Client: A tyrosine sits on a strand near the end of my target, a putative translation initiation inhibitor from Blattabacterium.

Target: MKPKTFSIKKISSFGPYSTCVLIENFLFISGQIAVDPDTGKLVDETIEMETERVMKNLQIILSEIGIDFQHVIKSSLFVRNMEDLSKINYSYSKFFPREYYPARETIQVSGLPKNANIEISLIAYKKN

My 63-residue starting minibinder: GPIDVDEVEEAFERMQRSYYAAKSGEDPDNVFFRGMSPESFAALQREMRELIAALREQQEANQ

Modelled complex:
Amino acid sequence: MKPKTFSIKKISSFGPYSTCVLIENFLFISGQIAVDPDTGKLVDETIEMETERVMKNLQIILSEIGIDFQHVIKSSLFVRNMEDLSKINYSYSKFFPREYYPARETIQVSGLPKNANIEISLIAYKKN
Amino acid sequence: GPIDVDEVEEAFERMQRSYYAAKSGEDPDNVFFRGMSPESFAALQREMRELIAALREQQEANQ
């Protein structure tokens, strides 16, 4: 079966990449930052609000594909400051039902697009 | 529904077969995999194997 790329109507790619790629039931979802799809501006007043915006952007992508956060098998968090982790977890955890959490990695980085403080990418599994 | 790790592993095996079919010329219309270097695919394989192993470990801990 050939890989299939998706354009997500509310979440535009900002460069030479696909928002989502489907390969044999695996969905590889490009890293999201907290750009509000309605205003085009980065939401970064607090790390809690920034993380919530990232998760809402991911939620839009998952919803357009017809799945939700319980279908996510891995999340990758790229953060500017590891000291933010407890606040990030607070916003992040609200999106997962019944304490289900995917495999996760968290890495501190020296820089992210648009000077964001967090970026999250996902791998999900969609049953036929 | 909950993730079935056996199904995930079977899907990963299909993905690997799809890659090799594209590289061998058996599926010439799979331009995505035809363009993927063996090194890039090997990296993807390592990541997926680690993920599947982690999912199985979690599944066994919950039994």

Does anything reach that tyrosine, Y125?

Consultant: The start has no reliable pose, so I can't assign contacts. Every structure and binding effect here is computed, not measured. Each binder mutant builds on, and is compared with, the best design so far, the reference.

Client: Take E7D, A11S and M15L in helix 1, with D29E in a loop. Is predicted binding up, down or flat?

Consultant: Far up, and this becomes the reference. A pose emerges: D7 forms a salt bridge with target K127 and a backbone hydrogen bond with Y125, S11 hydrogen-bonds to target N25 and Y125, L15 meets target I23, E24 and F28, and E29 pairs with target K2. Polar anchors around a greasy patch probably settle the helix, though no single mutation can be credited.

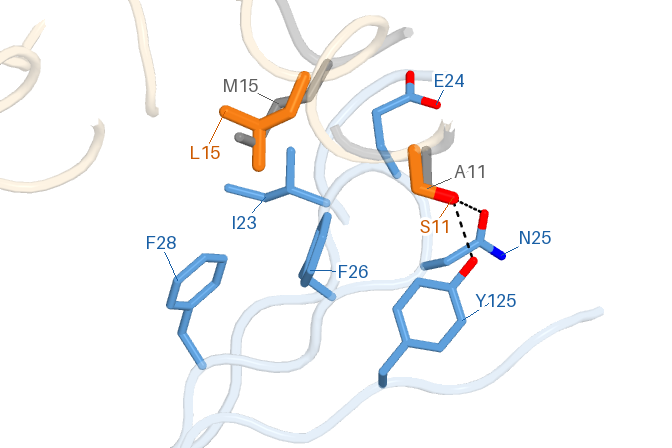
A11S and M15L by target I23, N25, F28 and Y125, with old side chains gray, new ones orange and target residues blue. Here and below, any dashes link polar atoms that lie close in one sampled model; the discussion ignores those that don't recur across predictions.

Client: L51 in helix 3 touches target I73 and K74. Would L51A be an upgrade?

Consultant: Yes, a large predicted upgrade, and the new reference. A51 keeps I73, while binder E47 and M48 gain target I123 and binder I3 gains Y125. The smaller side chain probably lets the helix sit closer.

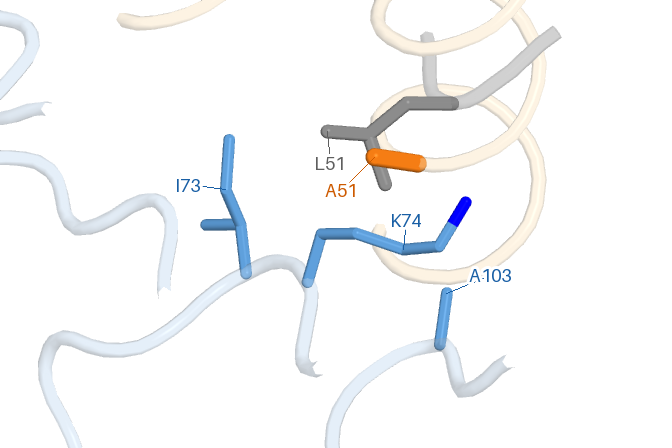
L51A beside target I73, K74 and A103.

Client: Do D7F, S11N, L15R and E50P make it less effective? The first three replace those helix 1 contacts; E50 has no steady partner.

Consultant: Yes, far less, as modelled. No dependable pose remains. Arginine may suit the aromatic patch poorly, and proline may disrupt helix 3.

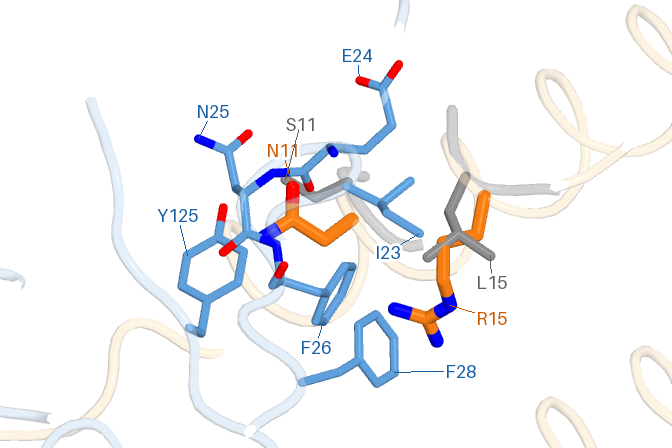
S11N and L15R laid onto the reference pose, near target N25, F26, F28 and Y125.

Client: Do D7S, F12L, E29Y and A54G make it stick better? The originals meet target K127, F26, K2 and, faintly, A103, respectively.

Consultant: No, predicted binding is much worse. S7 and L12 keep their neighbours, but the salt bridges to K127 and K2 disappear, which plausibly contributes.

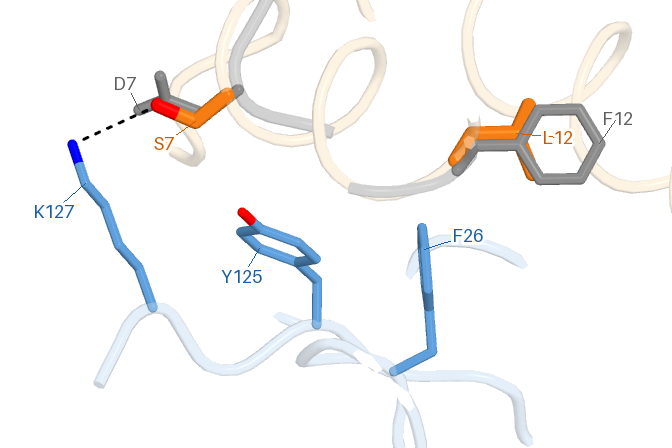
D7S and F12L with target F26, Y125 and K127.

Client: Describe the affinity change for V8I, S11H, F33Y and E47Y. V8 and S11 lie against target F26 and Y125, F33 against I23, and E47 against K74 and I123.

Consultant: Predicted affinity falls steeply, and the pose becomes uncertain. Every replacement is larger, so crowding is a reasonable guess.

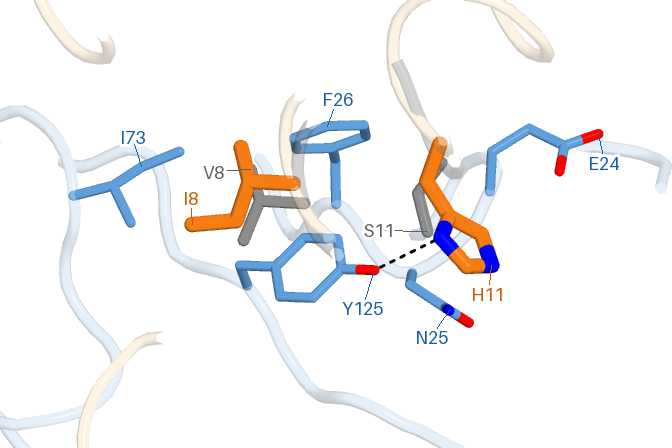
S11H and V8I near target N25, F26 and Y125.

Client: Do V8R, S11N, S18D and E47Q hurt or help? Three of those positions are familiar; S18 only grazes target E24.

Consultant: They hurt badly in the prediction, leaving no clear placement. Likely liabilities are a charge at 8 against aromatic rings and an acid near E24.

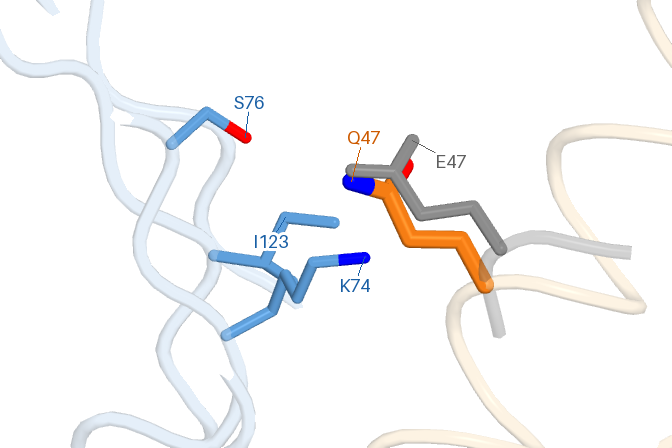
E47Q laid onto the reference pose, beside target K74, S76 and I123.

Client: Up, down or flat for I3F, D7E, R14H and N30L? I3 touches target Y125, D7 pairs with K127, R14 engages E24 and N25, and N30 rests on target P3.

Consultant: Far down, computationally. F3 reaches target H71, I73 and Y100, and E7 keeps its salt bridge. But H14 only hydrogen-bonds to E24, L30 leaves P3, and binder S11 and L15 lose contacts. Loosening helix 1 seems to outweigh the gains.

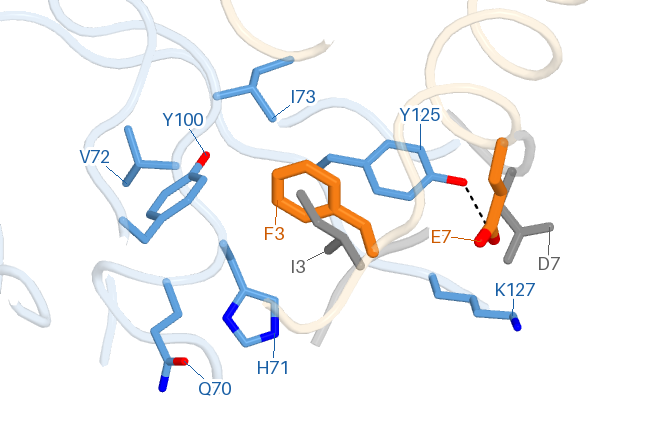
I3F and D7E among target H71, I73, Y100, Y125 and K127.

Client: Suppose D7E, V8N, E29Q and M48F go in. D7 and E29 pair with target lysines, V8 touches F26 and Y125, and M48 touches F26 and I123. An upgrade?

Consultant: No, a large predicted downgrade. N8 loses F26, Q29 loses its salt bridge, and F48 trades I123 for I73. A polar residue at 8 probably covers the rings poorly.

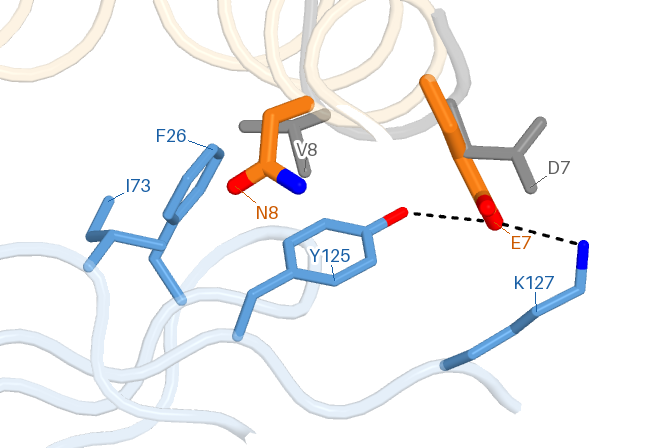
D7E and V8N by target F26, Y125 and K127.

Client: Binder P2, in a loop, rests against target Q70 and H71. Is P2V less effective?

Consultant: No, about equally effective by prediction, so the reference stays. Valine touches the same residues, suggesting the proline ring is dispensable.

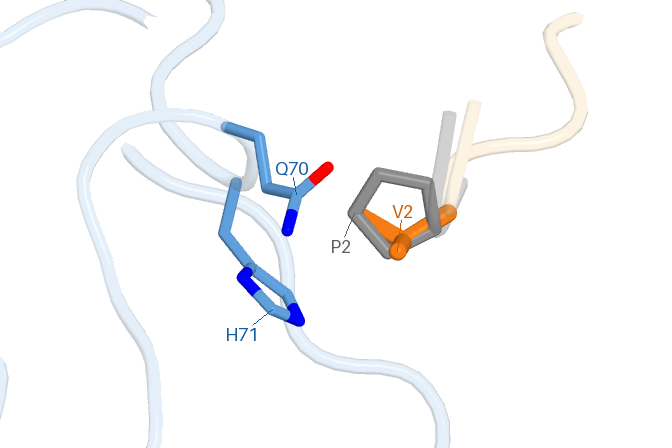
P2V beside target Q70 and H71.

Client: Would D7Y, L15W, E47D and A54I improve sticking? D7 and E47 pair with target K127 and K74, L15 covers E24, F26 and F28, and A54 skims A103.

Consultant: No, modelled binding is far worse. W15 adds target I23 and I54 settles against A103, but Y7 forfeits the salt bridge and D47 no longer reaches I123. Extra bulk apparently fails to compensate.

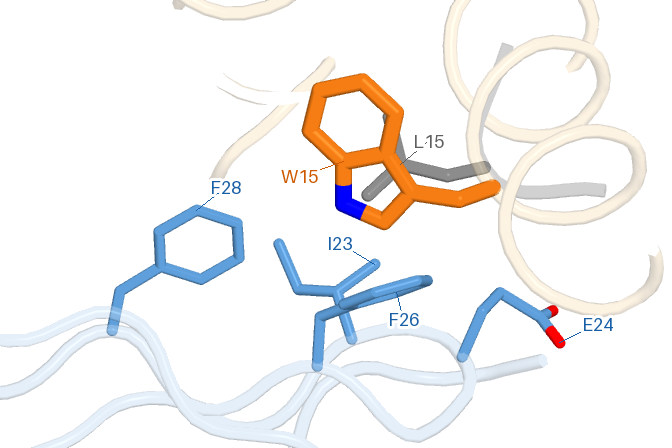
L15W against target I23, E24, F26 and F28.

Client: What happens to affinity with D7E, S11A, L15M and E29D? They restore the starting residues facing target K127, Y125, F28 and K2.

Consultant: Predicted affinity falls, though not drastically. Both salt bridges survive and M15 keeps leucine's partners. A11 cannot make serine's hydrogen bonds to N25 and Y125, and E7 loses the backbone bond to Y125, so those bonds probably matter.

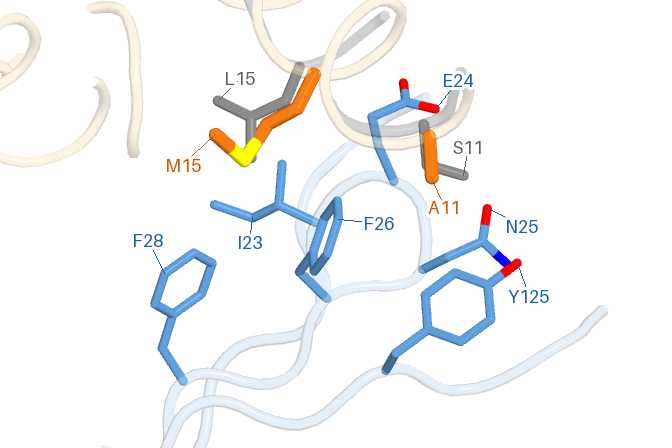
L15M and S11A near target N25, F26, F28 and Y125.

Client: Do P2E, S11A, E29D and A51L hurt or help? Currently P2 meets target Q70 and H71, S11 bonds to N25 and Y125, E29 pairs with K2, and A51 touches I73.

Consultant: They are predicted to hurt greatly. E2 has no steady partner and A11 lacks the hydrogen bonds. The contacts gained with L51A also vanish, supporting the idea that leucine props the helix away.

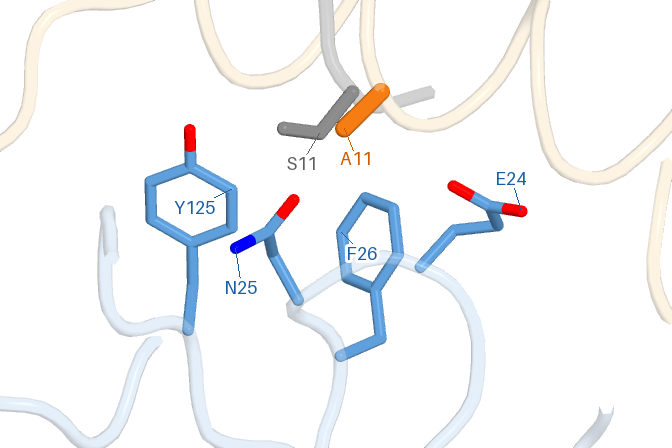
S11A beside target N25, F26 and Y125.

Client: Up, down or flat with D7W, L15W, N30V and Q58F? Besides the contacts we've covered at 7, 15 and 30, Q58 touches target Y100 and bonds to Y101's backbone.

Consultant: Predicted binding is sharply down. W15 again adds I23 and V30 keeps P3, but W7 and F58 give up polar bonds, a likely cost.

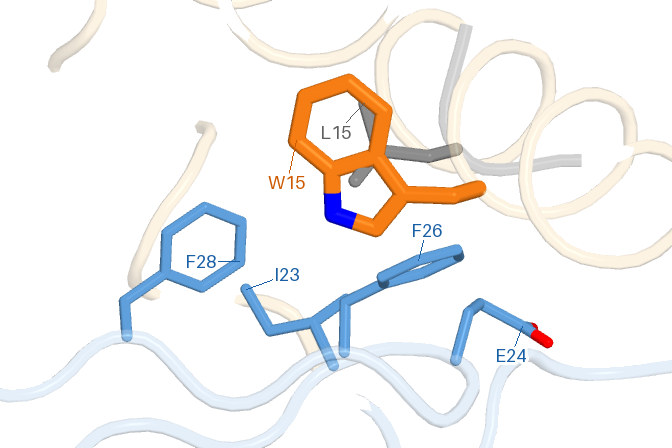
L15W with target I23, E24, F26 and F28.

Client: Are V8S, S11F, A51I and A54D an upgrade? V8 and S11 face target F26 and Y125; the alanines face I73 and A103.

Consultant: No, a severe computed downgrade, without a trustworthy pose. Positions 11 and 51 may lack room for such large residues.

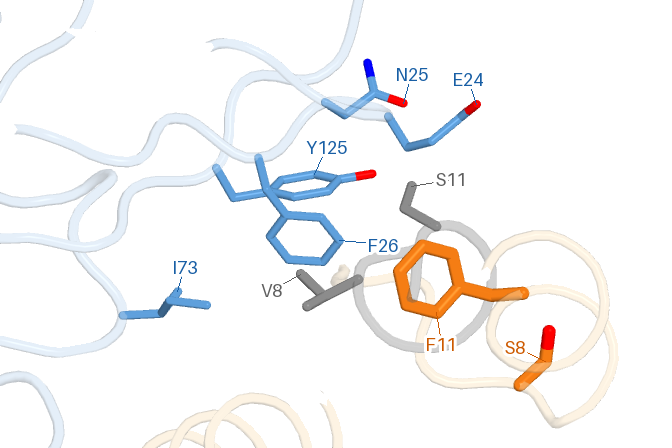
S11F and V8S laid onto the reference pose, by target N25, F26 and Y125.

Client: Do L15F, F33L, E50I and A51E reduce effectiveness? L15 covers the target's F26 and F28, F33 touches I23, E50 has no regular partner, and A51 touches I73.

Consultant: Yes, greatly, in the prediction. E51 gains a salt bridge to target K74 but leaves I73, and F15 loses F26. Binder E47 and M48 lose I123, again suggesting that 51 should stay small.

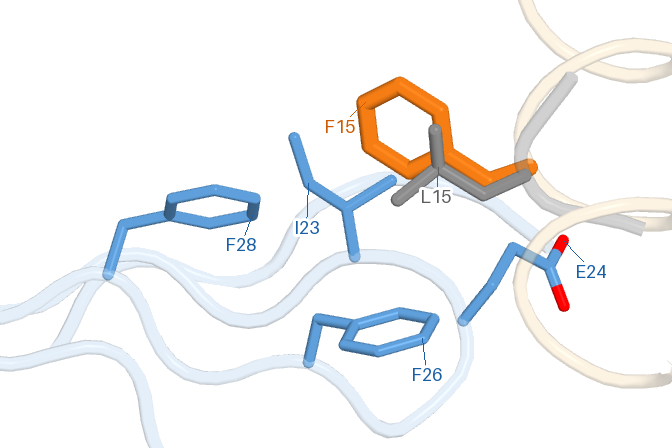
L15F near target I23, E24, F26 and F28.

Client: Does it stick better with D7I, R14H, F32V and F33L? D7 and R14 pair with target K127 and E24; both helix 2 phenylalanines touch I23.

Consultant: No, it is expected to bind far worse. Both salt bridges go, and V32 loses I23 although L33 keeps it. Lost charge pairing and thinner packing could each contribute.

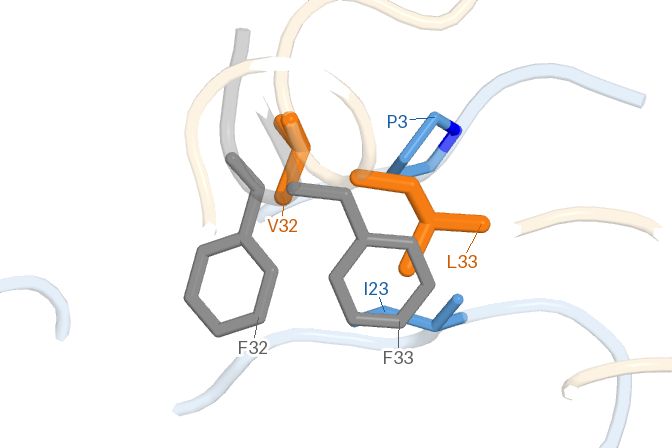
F32V and F33L beside target P3 and I23.

Client: Describe affinity after P2L, I3S, R14K and L15Q. P2 touches target Q70 and H71, I3 touches Y125, and R14 and L15 share E24, with L15 also covering F26 and F28.

Consultant: Predicted affinity drops a long way, and no convincing pose survives. Making 3 and 15 polar plausibly weakens the hydrophobic cover.

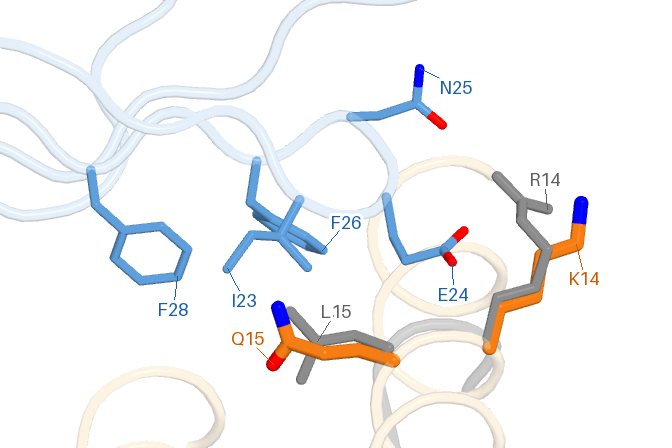
L15Q and R14K near target E24, N25, F26 and F28.

Client: Do E47Q, M48L, A54N and Q58R hurt or help? E47 pairs with target K74 but sits near E105, M48 touches F26 and I123, A54 brushes A103, and Q58 meets Y100 and Y101.

Consultant: They help predicted binding, giving a new reference. Q47 hydrogen-bonds to target S76 and E105, L48 keeps methionine's partners, N54 bonds to Y101's backbone, and R58 to the backbones of E99 and Y101. Relieved repulsion and added hydrogen bonds are likely reasons, but none is isolated, and E47Q also appears in a much poorer mutant.

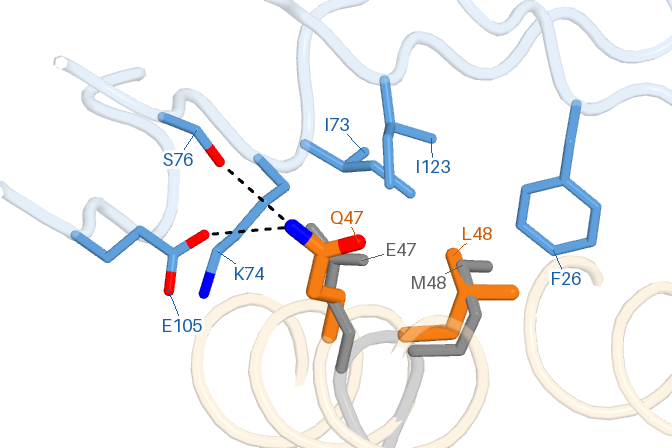
E47Q and M48L among target F26, K74, S76, E105 and I123.

Client: Which design is best overall?

Consultant: That one, predicted to bind far better than the start, with a confident interface. It carries E7D, A11S, M15L, D29E, E47Q, M48L, L51A, A54N and Q58R.

Final sequence: GPIDVDDVEESFERLQRSYYAAKSGEDPENVFFRGMSPESFAALQRQLREAIANLRERQEANQ

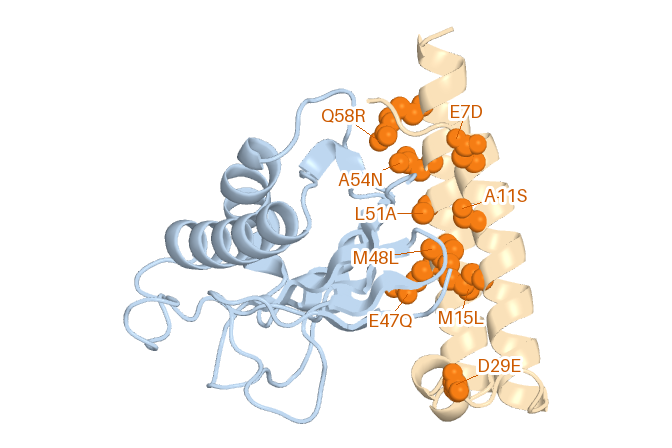
The final complex, target pale blue and binder pale orange, with side chains that differ from the start as orange spheres.

Client: So what does this target want?

Consultant: The predictions favor moderately sized hydrophobic residues edged by polar bonds. On helix 1, binder V8, F12 and L15 cover the target's F26, F28 and Y125 patch, small S11 hydrogen-bonds to N25 and Y125, and D7 and R14 complement target K127 and E24. Binder F32 and F33 cover target I23.

On helix 3, they favor alanine at 51 against target I73, the only gain traced to a single mutation. Supported as a group are L48 against target F26 and I123, neutral Q47 beside target K74 and E105, and hydrogen-bond donors at 54 and 58 for the target's loop backbone.

They disfavor bulk at 11 and 51, polar residues at 8 and 15, and trading salt bridges for hydrophobic contact, although most of those warnings are inferred from mutations made together.